# Mutating a minibinder against biphenyl-2,3-diol 1,2-dioxygenase

The target is the VOC domain of biphenyl-2,3-diol 1,2-dioxygenase from Paraburkholderia xenovorans.

Target sequence: SLGYMGFAVSDVAAWRSFLTQKLGLMEAGTTDNGDLFRIDSRAWRIAVQQGEVDDLAFAGYEVADAAGLAQMADKLKQAGIAVTTGDASLARRRGVTGLITFADPFGLPLEIYYG

Starting binder sequence: SERRRFIRKQRSVVRLVKFLDDNPEVQSFLDDFEDFLDDLESGEVSDAAAFRKLARRNPEERPYLDAASDPPPIFRRMAGAVVFLIWAVRNQ

In silico complex, binder last:
Amino acid sequence: SLGYMGFAVSDVAAWRSFLTQKLGLMEAGTTDNGDLFRIDSRAWRIAVQQGEVDDLAFAGYEVADAAGLAQMADKLKQAGIAVTTGDASLARRRGVTGLITFADPFGLPLEIYYG
Amino acid sequence: SERRRFIRKQRSVVRLVKFLDDNPEVQSFLDDFEDFLDDLESGEVSDAAAFRKLARRNPEERPYLDAASDPPPIFRRMAGAVVFLIWAVRNQ
Repeated sequence: SLGYMGFAVSDVAAWRSFLTQKLGLMEAGTTDNGDLFRIDSRAWRIAVQQGEVDDLAFAGYEVADAAGLAQMADKLKQAGIAVTTGDASLARRRGVTGLITFADPFGLPLEIYYG
Repeated sequence: SERRRFIRKQRSVVRLVKFLDDNPEVQSFLDDFEDFLDDLESGEVSDAAAFRKLARRNPEERPYLDAASDPPPIFRRMAGAVVFLIWAVRNQ
């Protein structure tokens, strides 16, 4: 299922206020992945990063394990979509065990991950 | 425009989820969410009206959709994406 999103925003404080005060989400600290927010028991679901314009920076789809990841990678490849294995640095930044990356035609970084 | 670019990015996430997840309930919500994105893009109804229509079709998500329906202007384009993620997390 869709598991996380990252946003690059011009006013991080305003985003923090909206997410916590209007939507009732909990803060989950600040890392090199951004200001993090929770929706459920997972460590984070929303990352908010400082940027020049407001935009969706990335989105991640969760699968159960490495076998599920391989299955989804094959499904994407069969549809003609090039996928890249995310390196250890990216996996560490997302706080996941493993992931692949690819982009839609409009340049949005899309990710599939487990762990 | 910035608004249209952001809407296209949200559509890309919708397409990915529809491609990866055959669950009829997921497909049904994503159809409603695409209608919502169409409303935002066309401008034929207000953003608030688009949020209310989505909430009417998906009453379990109404508290988040109501909170998101009158955001500060800086968030208006993005509040839908946040609601989409909240829905996905709650409906795993």

All structures and binding effects here are model predictions, so experiments might show something different.

## Trial 1: K9G+V17Q+P71D+M78I

With the starting binder as the reference, what comes of mutating Lys9 and Val17 in helix 1 and loop residues Pro71 and Met78?

Result: Predicted binding is about unchanged, and the reference stays. Gly9 loses the salt bridge to target Asp55, while Gln17 gains hydrogen bonds to target Ser1 and Leu2, and Asp71 pairs with target Lys22. Ile78 trades the target's Asp54 and Asp55 for Phe18. Gains and losses may cancel.

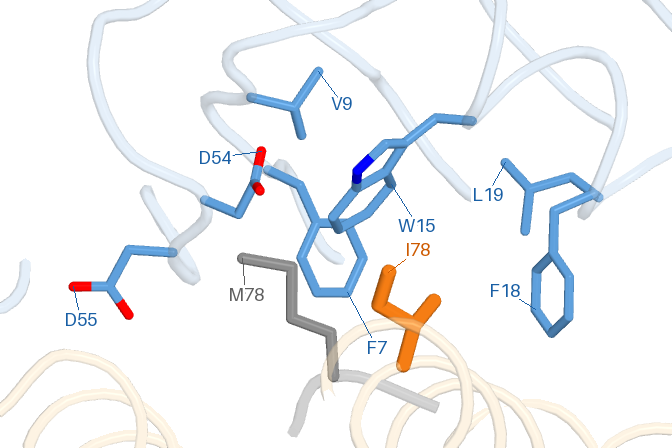
M78I near target Trp15, Phe18 and Asp55, with the old side chain gray, the new one orange and target residues blue. These views use one predicted model apiece and draw its polar contacts as dashes; some don't hold up in repeat predictions, and the text doesn't count them.

## Trial 2: L85I

Does it matter whether the binder has leucine or isoleucine at position 85 in helix 5?

Result: Predicted binding is essentially unchanged, so Leu85 remains. Ile85 still lies against the target strand from Leu2 to Met5, though it no longer reaches target Ile39 or Arg45. Either hydrophobic shape seems adequate.

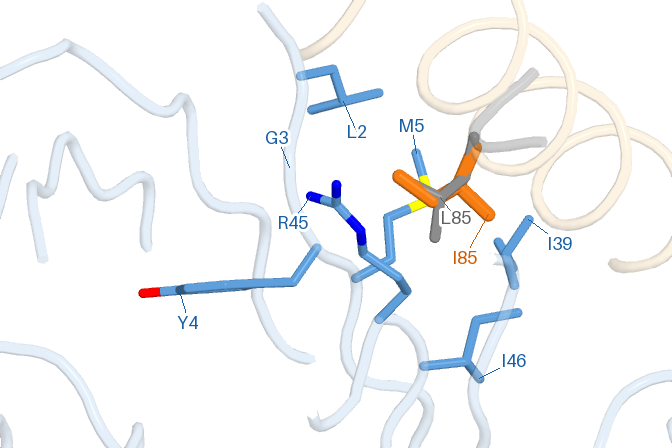
L85I among target Leu2 to Met5, Ile39, Arg45 and Ile46.

## Trial 3: S12H

What happens when Ser12 in the binder's helix 1 becomes histidine?

Result: Predicted binding is reduced, and the mutation is dropped. Serine hydrogen-bonds to target Asp104, whereas histidine gives up that bond and rests on target Leu108. Binder Arg8 and Lys9 also lose some packing, suggesting that a small hydroxyl fits here better than a ring.

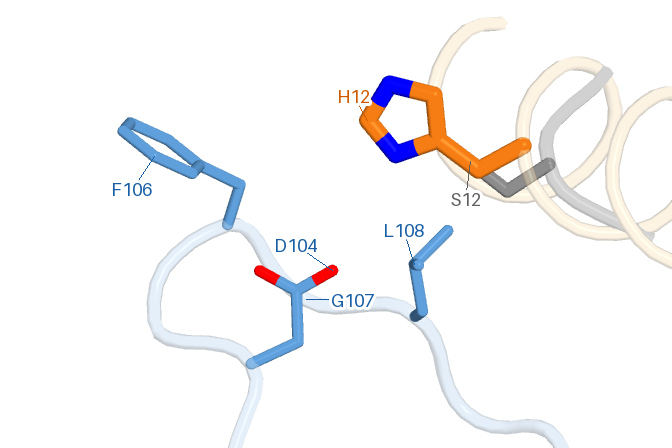
S12H beside target Asp104, Phe106 and Leu108.

## Trial 4: F6Q

How does the binder respond to glutamine in place of Phe6 in helix 1?

Result: Predicted binding is slightly improved, and this design becomes the reference. Phenylalanine lies against target Asp55 and Leu56, while glutamine hydrogen-bonds to the backbone of target Asp54. A polar amide probably suits this acidic stretch better than an aromatic ring.

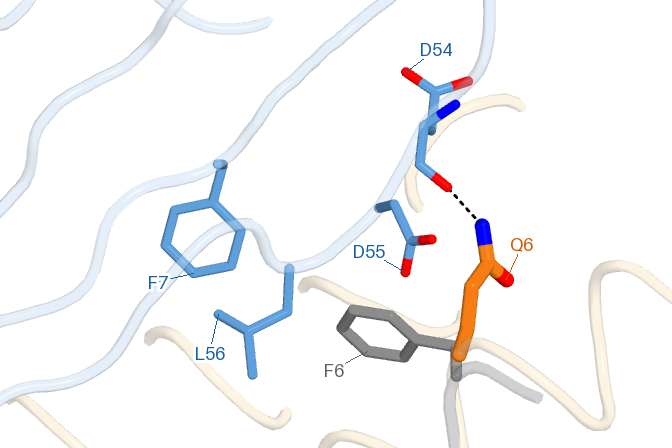
F6Q with target Asp54, Asp55 and Leu56.

## Trial 5: R8F+K9R+A67D+I74M

What follows from mutating the binder's Arg8 and Lys9 in helix 1, Ala67 in helix 4 and loop residue Ile74?

Result: By the model, the design is slightly less likely to bind, so the reference stands. Arg9 adds a hydrogen bond to the backbone of target Leu56, but Phe8 only grazes target Phe106, and Asp67 largely loses contact with target Lys22. Position 74 shifts from target Asp11 to Asp54. Lost packing may outweigh the new bond, though no mutation is isolated.

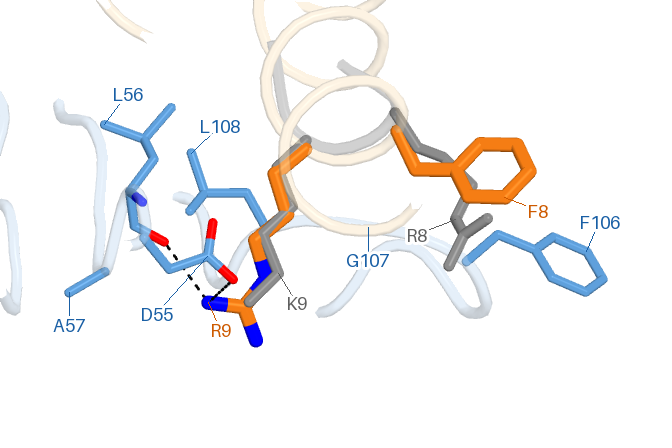
R8F+K9R near target Asp55, Leu56 and Phe106.

## Trial 6: M78I

What does isoleucine at binder loop position 78 do on its own?

Result: Predicted binding is improved, and M78I joins F6Q in the reference. Ile78 keeps the target's Trp15 and Asp55 as neighbors and exchanges Phe7 for Asp54, while binder Val82 regains contact with target Trp15. The shorter, branched side chain may help this region settle. In trial 1, the accompanying mutations may have masked that benefit.

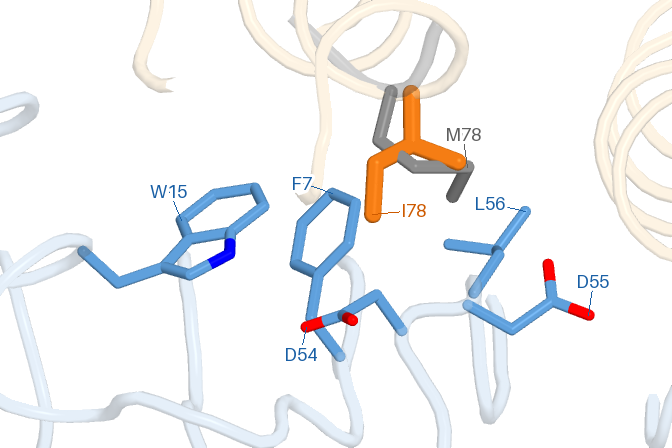
M78I among target Phe7, Trp15, Asp54 and Asp55.

## Trial 7: K9R+I74E+F75I+I78Q

How does the binder fare with arginine at position 9 in helix 1 and new loop residues at 74, 75 and 78?

Result: The model rates it more likely to bind, and all four mutations enter the reference. Arg9 keeps the salt bridge to target Asp55 and adds a hydrogen bond to the backbone of target Leu56. Ile75 retains target Trp15 and Phe18, Gln78 reaches target Phe7, and Glu74 touches target Ala14 while approaching the like charge of target Asp11. This trial alone cannot divide the credit.

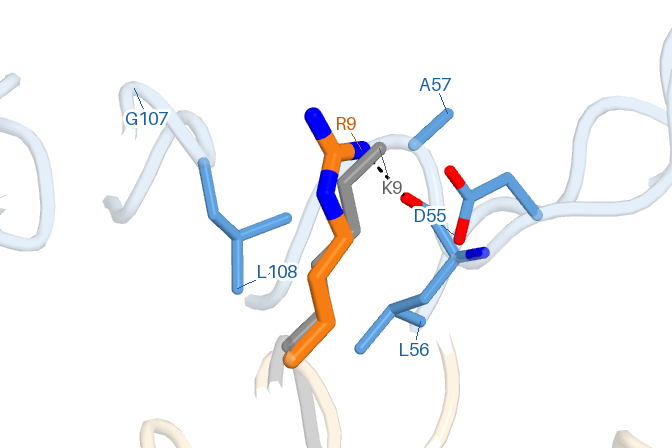
K9R beside target Asp55, Leu56 and Leu108.

## Trial 8: E2R+E74L+A88M+V89D

What is the effect of mutating the binder's Glu2 in helix 1, loop residue Glu74, and Ala88 and Val89 in helix 5?

Result: Predicted binding is reduced, and none is kept. Arg2 and Asp89 form salt bridges with target Asp54 and Arg45, respectively. Leu74 touches target Asp11, and Met88 stays on target Leu2. However, Asp89 also places a negative charge beside target Asp40 and against hydrophobic Ile39, which may cost more than the new pairs return.

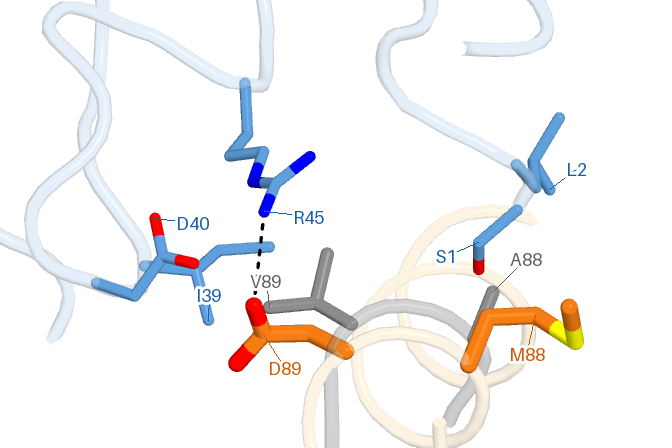
A88M+V89D with target Leu2, Ile39, Asp40 and Arg45.

## Trial 9: A68I

What if Ala68 in the binder's helix 4 becomes isoleucine?

Result: The design is less likely to bind, by the model, so Ala68 stays. Alanine only brushes target Phe18 and Leu23, while isoleucine packs against both. The added contacts do not explain the decline, though crowding is a possibility.

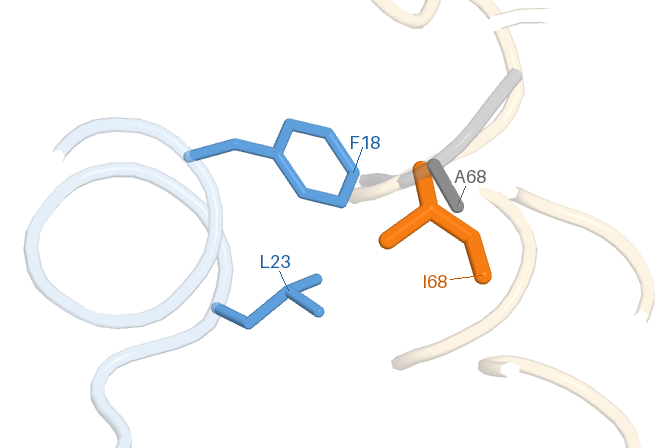
A68I next to target Phe18 and Leu23.

## Trial 10: R9K+E74I+I75V+Q78M

What happens if binder positions 9, 74 and 78 return to their starting residues while loop position 75 takes valine?

Result: Predicted binding is about unchanged, and the reference holds. Lys9 loses the hydrogen bond to target Leu56, Ile74 meets target Asp11, and Met78 adds target Asp54. Val75 keeps target Trp15 and Phe18. This design differs from that of trial 4 only at position 75, yet matches a reference that has since improved. That indirectly favors a smaller aliphatic residue over Phe75.

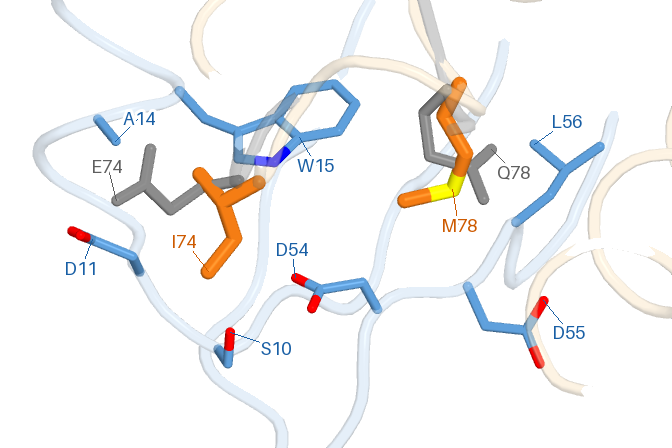
E74I+Q78M near target Asp11, Ala14, Trp15 and Asp54.

## Trial 11: A79M

How does methionine compare with Ala79 in the binder's helix 5?

Result: Predicted binding is reduced, and alanine is retained. Ala79 scarcely reaches target Phe18, whereas Met79 contacts both that ring and target Trp15. The longer side chain may disturb how the binder sits against this target helix.

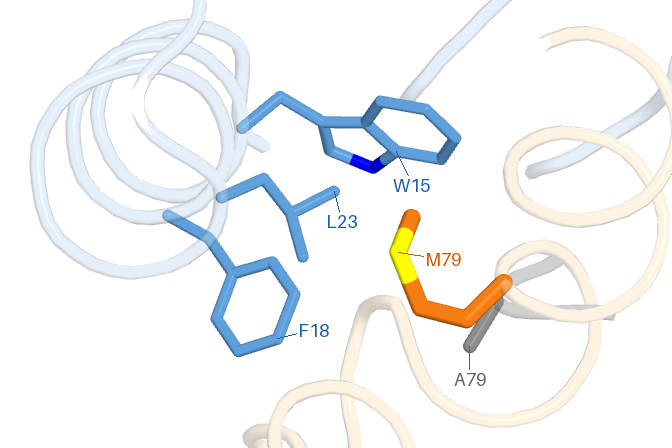
A79M with target Trp15, Phe18 and Leu23.

## Trial 12: E74I

Does returning only binder loop residue Glu74 to isoleucine make a difference?

Result: The design is about as likely to bind, by the model, and Glu74 stays. Isoleucine removes the like charge near target Asp11 and touches both that residue and target Ala14. The repulsion seems to cost little, and Glu74 is unlikely to account for the gain in trial 7.

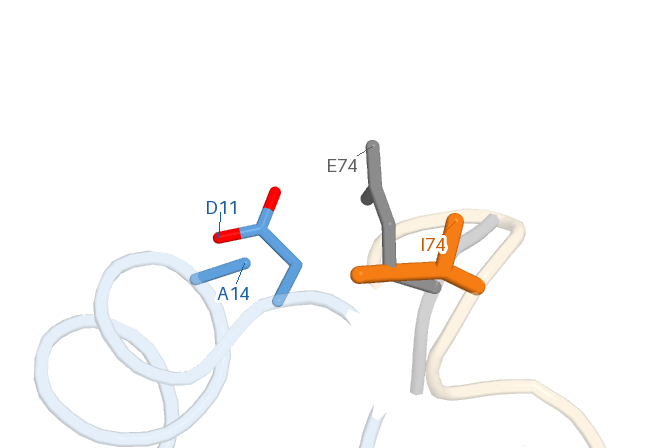
E74I beside target Asp11 and Ala14.

## Trial 13: Q78W

What does tryptophan do in place of binder loop residue Gln78?

Result: Predicted binding is effectively unchanged, leaving the reference as it is. Trp78 keeps glutamine's neighbors and adds target Asp54 and Leu56, with a hydrogen bond to the Asp54 backbone. Binder Arg9 meanwhile loses its packing against Leu56, so the ring may mostly redistribute contacts.

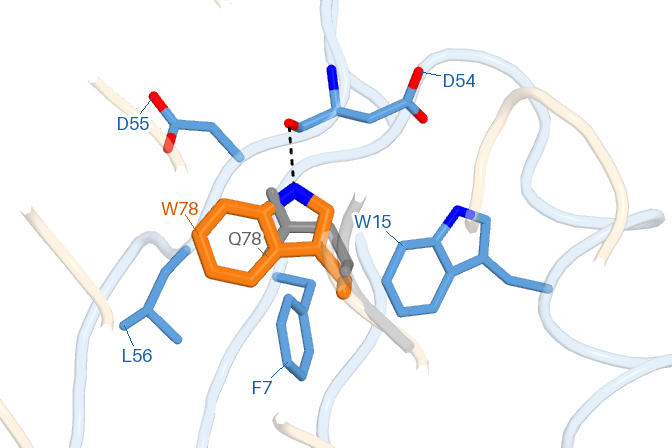
Q78W among target Phe7, Trp15 and Asp54 to Leu56.

## Trial 14: V13Y

How does the binder respond when Val13 in helix 1 becomes tyrosine?

Result: Predicted binding is greatly reduced, and the mutation is discarded. Tyr13 keeps the target's Leu2 and Ala59 and adds Met5. However, binder Arg9 loses packing against target Leu56 and Leu108, and binder Ser12 loses its hydrogen bond to target Asp104. The large ring probably pushes helix 1 out of position.

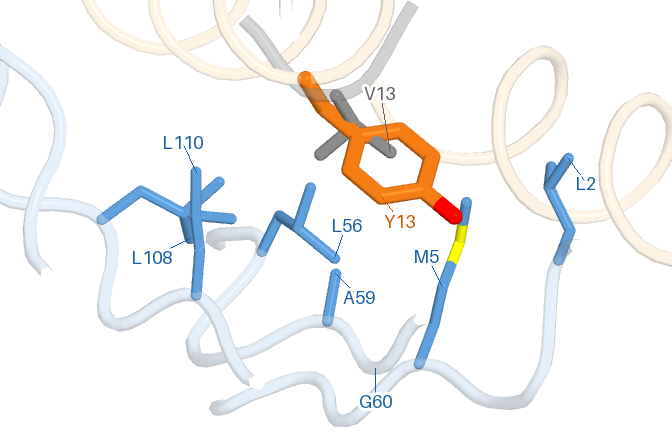
V13Y with target Leu2, Met5, Ala59 and Leu108.

## Trial 15: L16Y+L20T+E74Y+V82E

What comes of mutating the binder's Leu16 and Leu20 in helix 1, loop residue Glu74 and Val82 in helix 5?

Result: The model finds the design far less likely to bind, and it is set aside. No reliable bound arrangement emerges, so the new contacts are unknown. In the reference, Leu16 meets target Phe102 and Leu110, Leu20 meets target Tyr61, and Val82 sits among target Phe7, Trp15 and Leu19. Burying a charge at 82 is a plausible cause, but the other mutations may contribute.

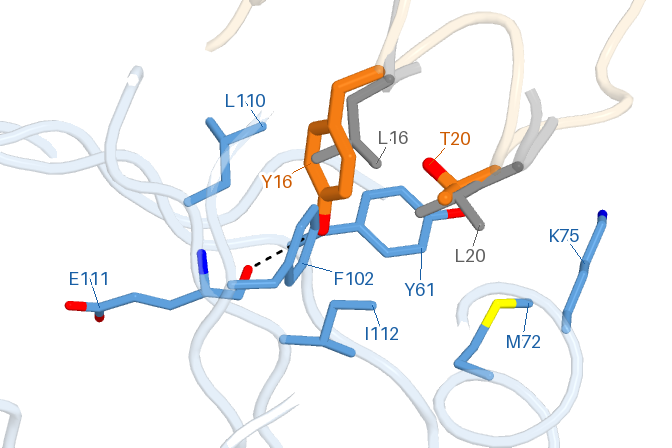
L16Y+L20T with target Tyr61, Phe102 and Leu110.

## Trial 16: E2H+Q6R+R9K+A67L

What follows when the binder's Glu2, Gln6 and Arg9 in helix 1 change along with Ala67 in helix 4?

Result: Predicted binding is reduced, so the reference stays. Arg6 and Lys9 lack their predecessors' hydrogen bonds to the target backbone at Asp54 and Leu56, and binder Arg5 loses its salt bridge to target Asp55. His2 finds no lasting partner. Leu67 gains packing against target Lys22 and Leu23, which apparently does not offset the polar losses.

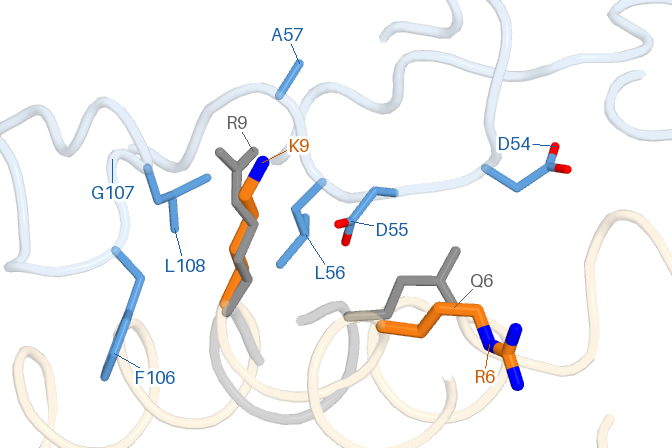
Q6R+R9K near target Asp54, Asp55 and Leu56.

## Trial 17: A79W

What happens with tryptophan at position 79 in the binder's helix 5?

Result: Predicted binding is sharply reduced, and Ala79 remains. Where alanine makes only glancing contact, tryptophan presses against target Phe18, Leu19 and Leu23. Together with A79M, this suggests a penalty that grows with side-chain size.

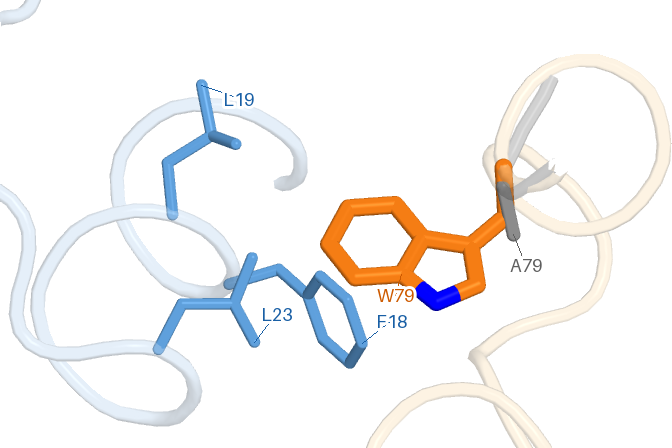
A79W beside target Phe18, Leu19 and Leu23.

## Trial 18: Q78E

How does glutamate compare with glutamine at binder loop position 78?

Result: Predicted binding is roughly unchanged, and Gln78 is kept. Glu78 touches the same target residues but brings a like charge near target Asp55, which loses its salt bridge to binder Arg9. New contacts elsewhere, including binder Arg5 packing against that aspartate, may compensate.

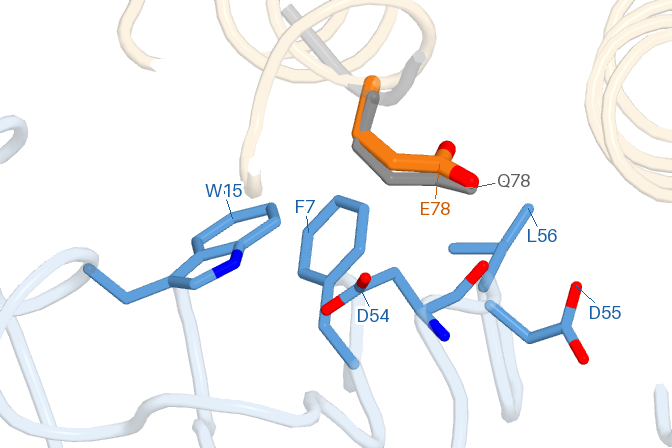
Q78E with target Phe7, Trp15 and Asp55.

## Trial 19: Q92F

What if the binder's C-terminal Gln92 becomes phenylalanine?

Result: By the model, binding is about equally likely, and the reference stands. A hydrogen bond to target Ser1 gives way to packing against the same residue, suggesting that this bond matters little.

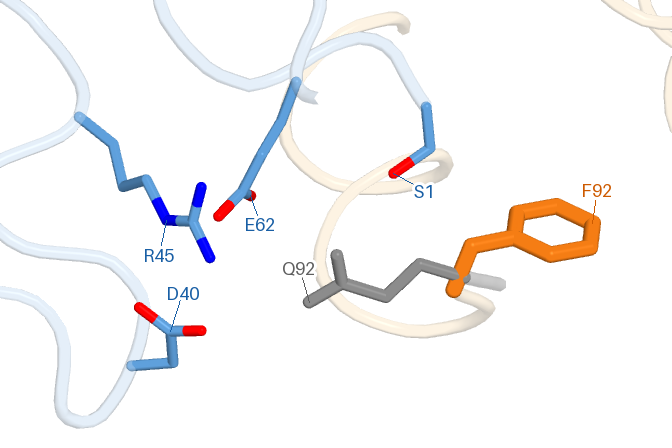
Q92F near target Ser1, Asp40, Arg45 and Glu62.

## The final design

The best design overall is the reference from trial 7, which carries F6Q+K9R+I74E+F75I+M78Q relative to the start. Its predicted binding is greatly improved over the starting binder's, and its interface is modelled with confidence.

Final binder sequence: SERRRQIRRQRSVVRLVKFLDDNPEVQSFLDDFEDFLDDLESGEVSDAAAFRKLARRNPEERPYLDAASDPPPEIRRQAGAVVFLIWAVRNQ

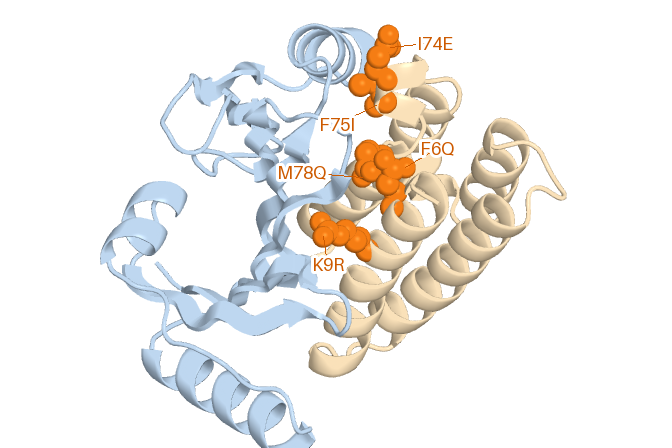
The whole final complex, with the target pale blue, the binder pale orange and side chains that differ from the start as orange spheres.

## What this target wants from a binder

The predictions favor a hydrophobic core carried by binder helices 1 and 5. Compact Val13 fits against target Leu2 and Ala59, and leucine or isoleucine at 85 covers the target's first strand. Binder Leu16, Leu20, Val82 and Val89 appear best left aliphatic, although they change only within combined mutations.

Around that core, the model favors specific polar partners: serine at binder position 12 for target Asp104, glutamine at 6 for the backbone of target Asp54, and probably basic residues at 5 and 9 near target Asp55. In the binder's loop, isoleucine or valine at 75 appears to suit target Trp15 and Phe18. Position 78 accepts varied side chains, though isoleucine beats methionine in a direct comparison, and positions 74 and 92 tolerate polar or hydrophobic residues.

The predictions disfavor added bulk at binder positions 12, 13, 68 and 79, above all large aromatic rings at 13 and 79, and more tentatively negative charge at 82 and 89. Where a small residue already fits, a larger one can touch more of the target and still reduce predicted binding.